Target, UPF0235 protein C00003105_00029 from an unclassified member of the ANME-2 cluster: MTITDAVKKSSNGVIIDLEVIPESKNVKIISGYNPWRKRITVKLTQPPQKGKANKQLINELSKILMVSESDITLISGQTSHKKTVLIKGMDVKQVLDLLKVFCYE

Starting antibody Fv: VH: EVQLVQSGAEVKKPGESLKISCKGSGYSLTDDAIGWVRQMPGKGLEWMGVILPGWSKARYSPSFQGQVTISADKSISTAYLQWSSLKASDTAMYYCARTDLSDDDEGYNHAFDVWGKGTTVTVSS VL: QSVLTQPPSASGTPGQRVTISCSGSSSNIGISNVYWYQQLPGTAPKLFIYRNNERPSGVPDRFSGSKSGTSASLAISGLRSEDEADYYCAALDHSQITYVFGTGTKVTVL

A model of the two together, with the target as the first chain:
Amino acid sequence: MTITDAVKKSSNGVIIDLEVIPESKNVKIISGYNPWRKRITVKLTQPPQKGKANKQLINELSKILMVSESDITLISGQTSHKKTVLIKGMDVKQVLDLLKVFCYE
Amino acid sequence: EVQLVQSGAEVKKPGESLKISCKGSGYSLTDDAIGWVRQMPGKGLEWMGVILPGWSKARYSPSFQGQVTISADKSISTAYLQWSSLKASDTAMYYCARTDLSDDDEGYNHAFDVWGKGTTVTVSS
Amino acid sequence: QSVLTQPPSASGTPGQRVTISCSGSSSNIGISNVYWYQQLPGTAPKLFIYRNNERPSGVPDRFSGSKSGTSASLAISGLRSEDEADYYCAALDHSQITYVFGTGTKVTVL
């Protein structure tokens, strides 16, 4: 089972397809993988309302990927658990390597 | 056989700079994460930080952020640990260790499966 | 800096079983795999256990690991004199995105 199908090259950088579980006890950026939807499951502690989970997602990804929050854009799923983010200034290998080192188990 | 070859022992005075090296032998480091680990005399292991040598950035333990610089030159398969101004408290053994990122994506990515033999750094007046 | 807590020492006679505990938190051992390293006197550490309970090639099967909740354990069955070493647990801490070692346990063979 591999997360590589959820991390794709885009003309503007790298896109990551996510499935967010808000209001969890702990943050876990890779808590699982949905092979049917090809989405990385992410646990967040913030509620989904008023963009709080979205803000936490961007913040946590910026820490793991070592980029500024301004380099991360939520390009779909503003109000959905199925989210897609764009990461500027990175390639797919760089994103996957950081996820492997700091998240994926 | 994968090996990490570290530079030789160093004896320095407080205030001097130092850059020690960790060279991958028999392979390219571009598919590895290289960590640095301090062991003060008679003490345990302390993770200092990590670099992915295909990258320009390193991640540091909070205890070491701003105290050292971790870098790499992927063209010669070498990672570095560097001080701009040594202190007596920097006297320690320094290990580099790698995690293989090339094939396996299940749990092995956090293991340090290959270690250098260490570089002894002694800082004294 | 986060640290995993281990007893400073453990001892046994040859042939006995020795266990080493490793206590962490919900942000590290609670959600991360645990790794164990052996350090023989005067040498670099060596990976002995990865992914909580798996052994690299060349590590004897008398070494075993386990994990429950926010704690982990290394067991050495059939203790031998060559097992006299320092042992360190380690895990990724997700709250600070750092790798953390345990405080270390010196195993003495009596």

Binder residues carry H: or L: for the heavy or light chain, and target residues have no prefix. Numbering is sequential along each chain. All structures and binding outcomes here were predicted by computation, and none was measured.

The site centred on a helical stretch bearing hydrophobic Leu98, Val101 and Phe102 beside charged Lys93, Asp97 and Lys100. It extended to a second helix at Lys63 and Ile64, and to the loop residues Lys28, Met66 and Glu105. The heavy chain covered the central helix, while the light chain reached Lys28 and shared the surface around Phe102.

## Mutant 1

With isoleucine in place of H:Lys57 and tyrosine in place of H:His110, predicted affinity was similar to that of the starting design, which remained the incumbent. H:Ile57 traded a hydrogen bond to the Met66 backbone for packing against Met66, Gln94 and Leu98. H:Tyr110 still touched Val101 but lost the histidine's bonds to the target backbone. Added packing may have offset the missing bonds.

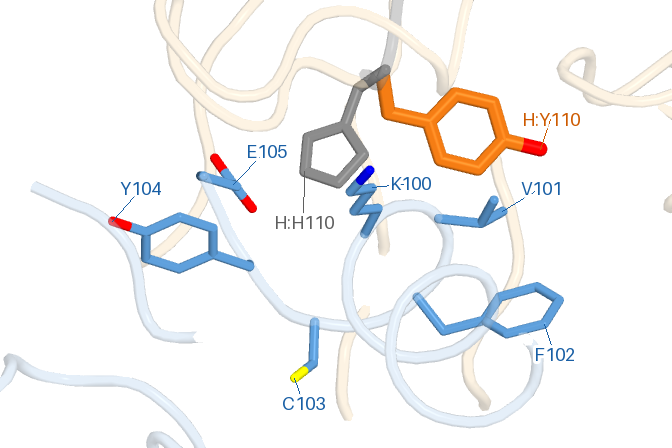
Tyrosine (orange, new) in place of H:His110 (gray, old), with target residues Lys100 to Glu105 in blue. In every panel, a dashed line is a polar contact in that particular model; a bond that most other predictions lack is treated as absent in the text.

## Mutant 2

Serine in place of H:Asp32 and tyrosine in place of H:Trp55 moved predicted binding upward, and both were carried forward. The tryptophan had rested against Met90, Gln94 and Leu98, whereas the tyrosine lay against Gln94 and Asp97 and hydrogen-bonded to the latter. A hydroxyl plausibly suited this polar edge, although H:32, without steady contact in either form, may have contributed indirectly.

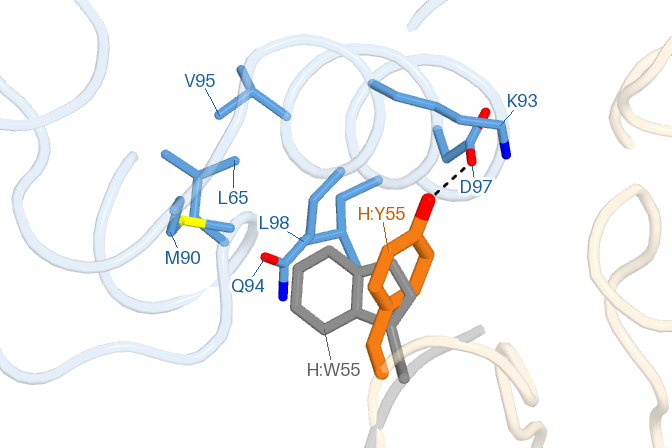
Tyrosine in place of H:Trp55, with Met90, Gln94, Asp97 and Leu98.

## Mutant 3

Histidine in place of H:Arg59 and glutamine in place of H:Leu101 were predicted to make a much looser binder than the incumbent, and were discarded. The shorter histidine kept contact with Met66 and Phe102 but missed the arginine's hydrogen bond to the Lys63 backbone. Polar glutamine lost the leucine's hold on Asp97, Lys100 and Val101. Either loss could have mattered.

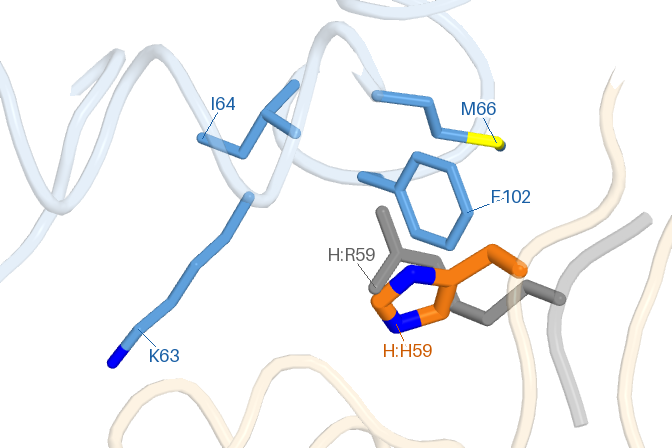
Histidine in place of H:Arg59, with Lys63, Ile64, Met66 and Phe102.

## Mutant 4

With lysine in place of H:Thr30 and serine in place of L:His94, modelled binding held, and the incumbent stayed. H:30 bonded to Lys93 through its own backbone, so the bond survived the new side chain. L:His94 had only grazed the target, probably leaving serine little to lose.

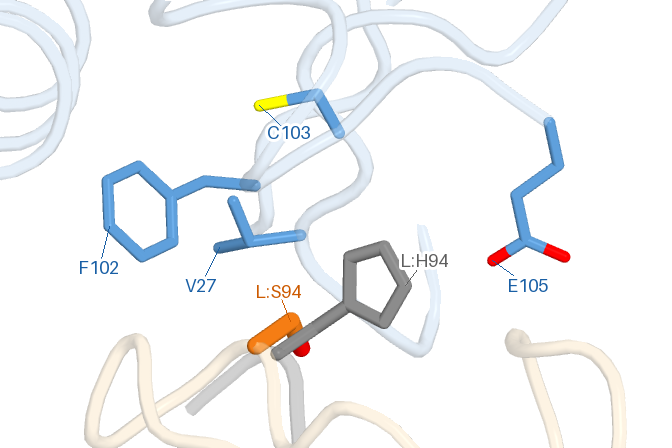
Serine in place of L:His94, with Val27, Phe102, Cys103 and Glu105.

## Mutant 5

With serine in place of H:Gly107 and arginine in place of L:Ser26, predicted affinity was similar, and neither was kept. The arginine replaced a hydrogen bond to Asn26 with packing and brought its positive charge near Lys25, apparently for no net benefit. H:107 lost only a faint contact with Glu105.

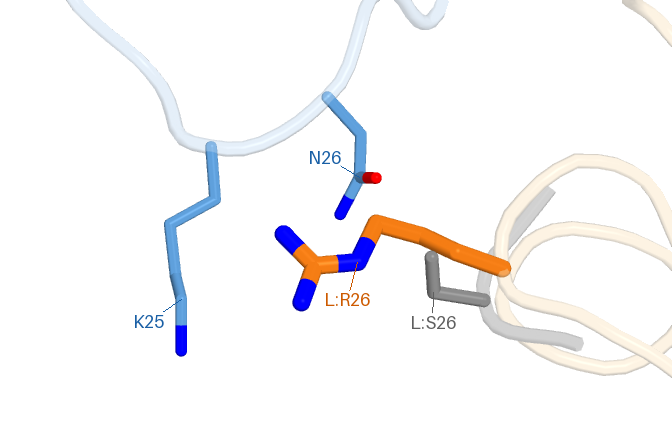
Arginine in place of L:Ser26, with Lys25 and Asn26.

## Mutant 6

Phenylalanine in place of H:Tyr55 and leucine in place of H:Arg59 sent predicted binding downward, and both were dropped. Lacking a hydroxyl, the ring lost its bond to Asp97 and settled against Met90, Gln94 and Leu98. Leucine still met Met66 and Phe102 but could not bond to the Lys63 backbone. Packing alone seemed insufficient for this pair.

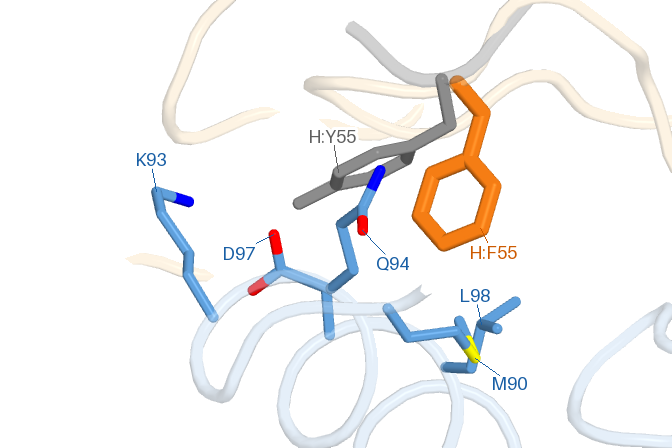
Phenylalanine in place of H:Tyr55, with Met90, Gln94, Asp97 and Leu98.

## Mutant 7

Phenylalanine in place of H:Leu101 and aspartate in place of L:Leu92 left the binder neither tighter nor looser in the prediction, so the incumbent stood. Phenylalanine lost the backbone bond to Lys100 but still covered Asp97 and Val101, suggesting room for another hydrophobic residue. The aspartate gave up Phe102 and sat near the like charge of Glu105. New packing elsewhere, including H:Leu52 against Phe102, may have compensated.

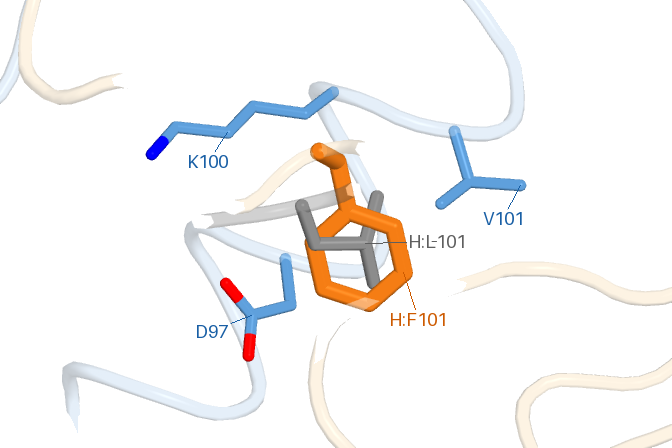
Phenylalanine in place of H:Leu101, with Asp97, Lys100 and Val101.

## Mutant 8

With lysine in place of L:Glu54 and arginine in place of L:His94, modelled binding improved, and both joined the incumbent. Where histidine had only brushed the surface, arginine lay against Cys103, bonded to its backbone and formed a salt bridge with Glu105. Its reach and charge plausibly suited the target's acidic end. L:54 had no steady contact either way, but its charge reversal was not tested separately.

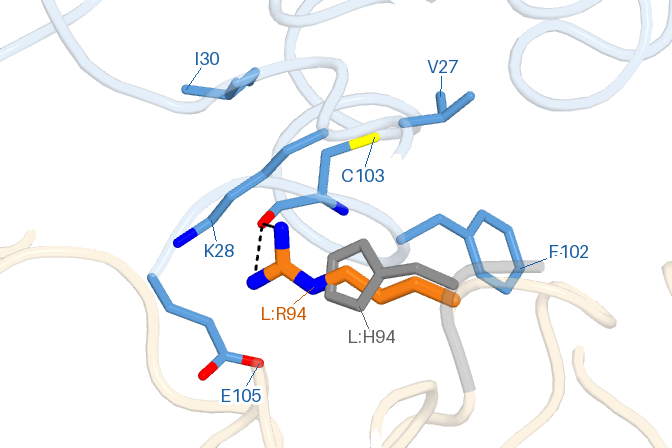
Arginine in place of L:His94, with Lys28, Phe102, Cys103 and Glu105.

## Mutant 9

With phenylalanine in place of H:Leu29, arginine in place of H:Asp103 and aspartate in place of H:Gly107, predicted affinity was higher, and all three were kept. H:103 exchanged a salt bridge with Lys100 for a hydrogen bond from its own backbone, and H:Tyr108 gained a bond to the Lys100 backbone. Neither H:Phe29 nor H:Asp107 consistently touched the target. These contacts did not clearly explain the gain.

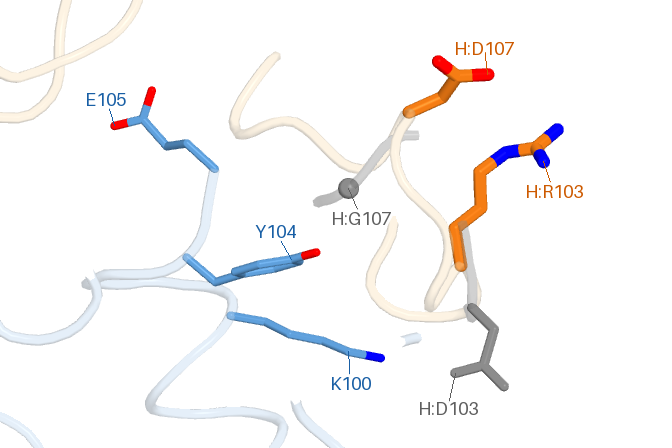
Arginine in place of H:Asp103 and aspartate in place of H:Gly107, with Lys100, Tyr104 and Glu105.

## Mutant 10

Arginine in place of H:His110, valine in place of L:Ile31 and aspartate in place of L:Tyr99 moved predicted binding in neither direction, and none was kept. Arginine retained the bond to the Val101 backbone and the packing against Glu105, but lost the bonds to Lys100 and Tyr104. Valine preserved its backbone bond to Lys28 and added contact with Asn26, perhaps evening the balance. L:99 stayed off the interface.

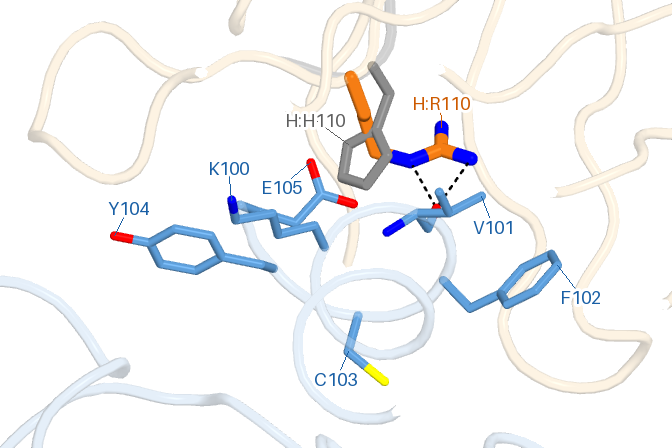
Arginine in place of H:His110, with Lys100, Val101, Tyr104 and Glu105.

## Mutant 11

Glutamine in place of H:Arg59, alanine in place of L:Asn33 and tryptophan in place of L:Leu92 were predicted to make a far looser binder, and were set aside. Glutamine kept the arginine's packing but lost its bonds to the Lys63 and Ile64 backbone. Alanine held Glu105 only through its own backbone, while tryptophan met Phe102 as leucine had. H:Tyr108 also let go of Lys100 and Tyr104, so the cost may have been shared.

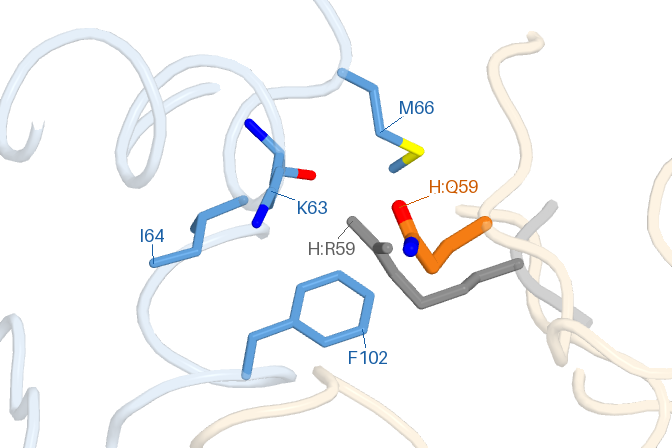
Glutamine in place of H:Arg59, with Lys63, Ile64, Met66 and Phe102.

## Mutant 12

With glycine in place of H:Lys57 and leucine in place of H:Arg59, modelled binding worsened sharply, and the incumbent stayed. The two long, basic side chains had bonded to the backbone of Lys63, Ile64 and Met66. Those bonds vanished, and glycine scarcely reached Met66, though leucine kept its packing. Carbonyls at a helix end are often free to accept hydrogen bonds, which may explain why donors suited this spot.

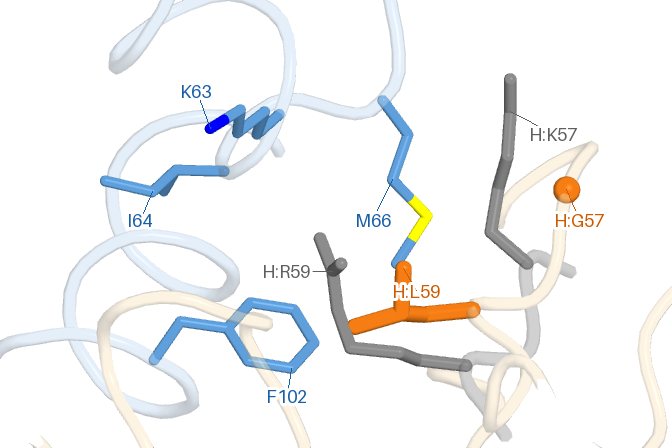
Glycine in place of H:Lys57 and leucine in place of H:Arg59, with Lys63, Ile64, Met66 and Phe102.

## Mutant 13

With tryptophan in place of H:Ala33, aspartate in place of H:Arg103 and tyrosine in place of H:Asp104, predicted affinity was much lower, and none was kept. The aromatics turned glancing contacts into packing, tryptophan against Val101 and tyrosine against Thr4 and Lys100, while H:103 kept its backbone bond. However, H:Thr30, H:Tyr108 and L:Arg51 lost hydrogen bonds, perhaps because the added bulk disturbed the wider fit.

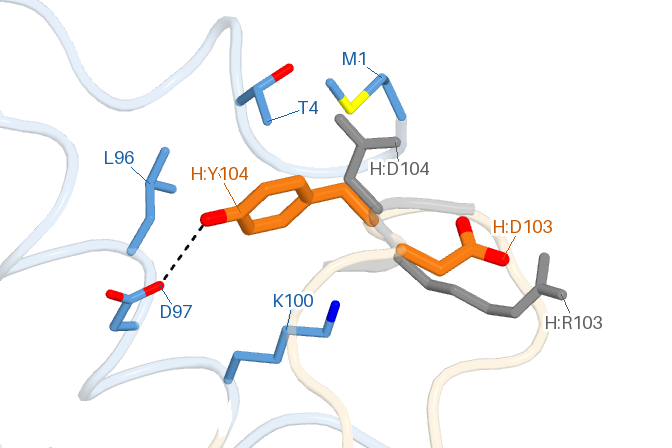
Aspartate in place of H:Arg103 and tyrosine in place of H:Asp104, with Met1, Thr4, Asp97 and Lys100.

## Mutant 14

Isoleucine in place of H:Thr99 and valine in place of L:Ile31 produced no clear shift in predicted binding, leaving the incumbent unchanged. H:99 had no lasting target contact in either form. L:31 bonded to Lys28 through its backbone, which probably explained its tolerance of a smaller side chain.

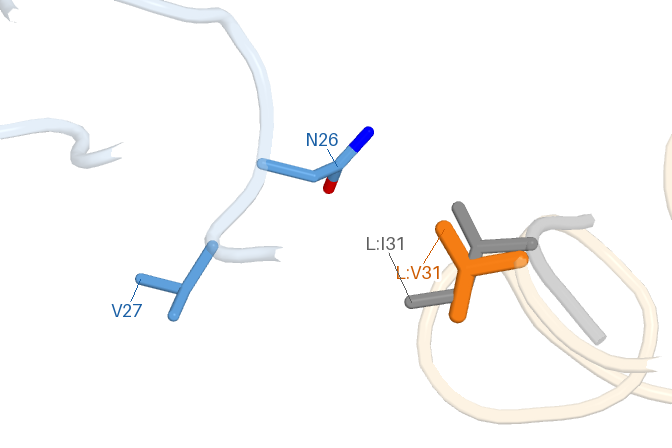
Valine in place of L:Ile31, with Asn26 and Val27.

## Mutant 15

Alanine in place of H:Gly54 and glycine in place of H:Ala111 were predicted to make a tighter binder, and both were carried forward. H:Gly54 had skimmed Gln94, and neither new residue steadily touched the target. Nearby, H:Tyr55 regained its Asp97 bond, which came and went between models, and H:Lys57 reached Leu98, while H:Thr30 and H:Tyr108 lost bonds. Altered loop shape was a possible cause, but the contacts did not settle it.

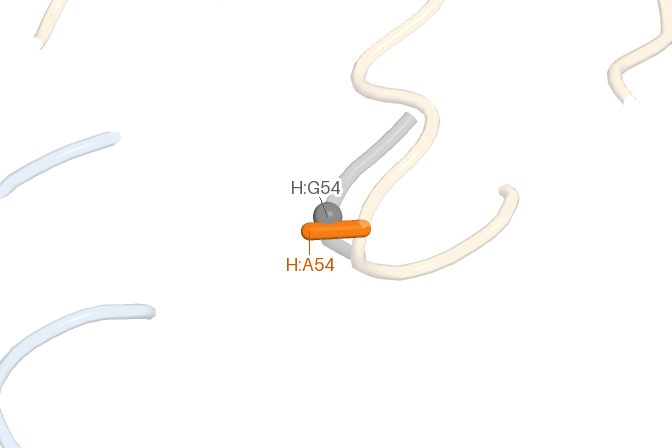
Alanine in place of H:Gly54, with no target residue near enough to be drawn.

## Mutant 16

With leucine in place of H:Val50, tryptophan in place of L:Asn33 and aspartate in place of L:Ile97, modelled binding worsened, and the incumbent stood. The isoleucine had covered Lys63, Ile64 and Phe102. Aspartate kept only Ile64 of these and, though it bonded to Tyr104, approached the like charge of Glu60. Tryptophan lost the bond to the Glu105 backbone. Together these changes probably outweighed leucine's added contact with Val101.

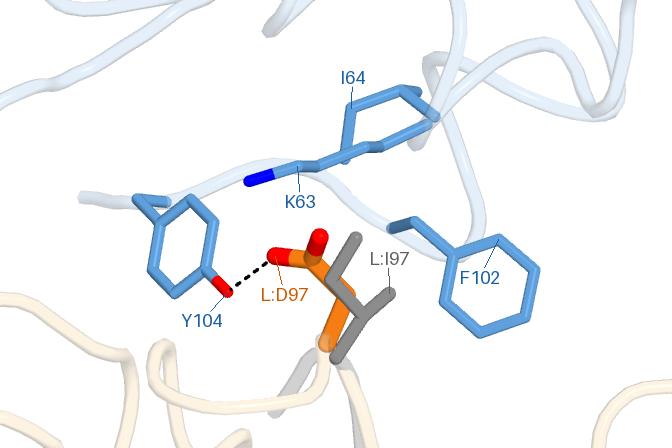
Aspartate in place of L:Ile97, with Lys63, Ile64, Phe102 and Tyr104.

## Mutant 17

With glutamine in place of H:Thr30, tyrosine in place of H:Ala58 and glutamate in place of H:Leu101, predicted affinity was far lower, and all were discarded. H:30 and H:58 had been marginal contacts and gained nothing. Glutamate lost the leucine's contacts with Asp97, Lys100 and Val101, and the salt bridge from H:Asp31 to Lys93 also broke. A carboxylate was probably ill suited to a patch combining acidic Asp97 with nonpolar Val101.

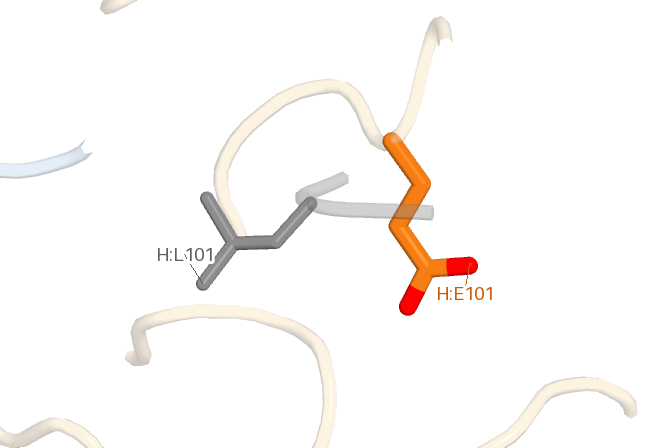
Glutamate in place of H:Leu101, with the old binder laid onto the new pose and no target residue near enough to be drawn.

## Mutant 18

Isoleucine in place of H:Arg59 and methionine in place of L:Leu92 sent predicted binding steeply downward, and neither was kept. Like the other replacements for this arginine, isoleucine touched Met66 and Phe102 without bonding to the Lys63 backbone, again suggesting that the bond mattered. Methionine kept Phe102 but lost Glu105, and H:Val50 came away from Phe102.

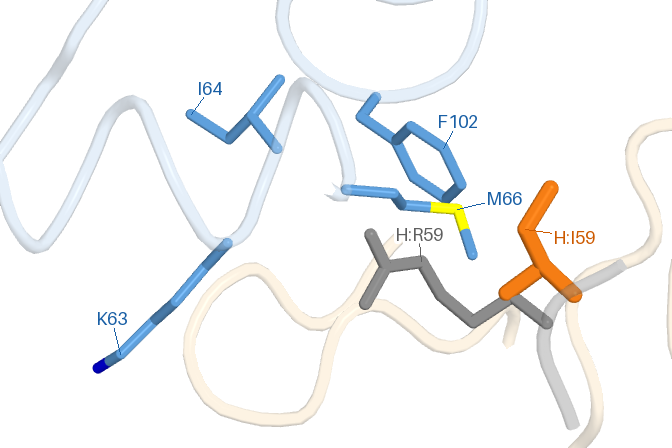
Isoleucine in place of H:Arg59, with Lys63, Ile64, Met66 and Phe102.

## Final design

The best design was mutant 15, which also carried the mutations of mutants 2, 8 and 9. It was predicted to bind far better than the starting design, and its interface was modelled with confidence.

Final sequence: VH: EVQLVQSGAEVKKPGESLKISCKGSGYSFTDSAIGWVRQMPGKGLEWMGVILPAYSKARYSPSFQGQVTISADKSISTAYLQWSSLKASDTAMYYCARTDLSRDDEDYNHGFDVWGKGTTVTVSS VL: QSVLTQPPSASGTPGQRVTISCSGSSSNIGISNVYWYQQLPGTAPKLFIYRNNKRPSGVPDRFSGSKSGTSASLAISGLRSEDEADYYCAALDRSQITYVFGTGTKVTVL

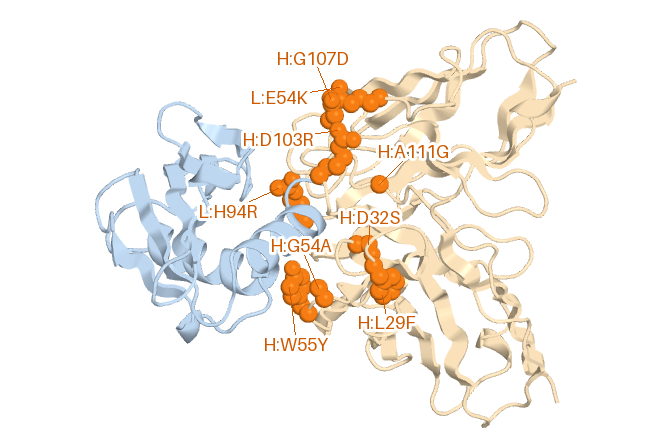
The whole final complex, with the target in pale blue, the binder in pale orange and the side chains that differ from the start as orange spheres.

## What the target wants

The predictions favored hydrophobic cover over Leu98, Val101 and Phe102, supplied by H:Val50, H:Leu52, H:Leu101, L:Leu92 and L:Ile97. At H:101, leucine or phenylalanine kept contact, whereas glutamine and glutamate did not. L:92 appeared more forgiving, accepting aspartate in one mutant.

Around that core, they favored hydrogen-bond donors able to reach the target backbone: H:Arg59 at Lys63, H:His110 at Lys100, L:Arg94 at Cys103 and L:Asn33 at Glu105. The case was strongest for H:Arg59, since every mutant lacking it fared worse despite retaining the packing there. Along the helix's charged edge, the best design paired H:Tyr55 with Asp97, H:Asp31 with Lys93 and H:Asp104 with Lys100.

The predictions argued against replacing H:Arg59, making H:101 polar, putting an acid at L:97, or adding large aromatics at H:33 and H:104 together. Because mutations always came in groups, each of these preferences remains an inference.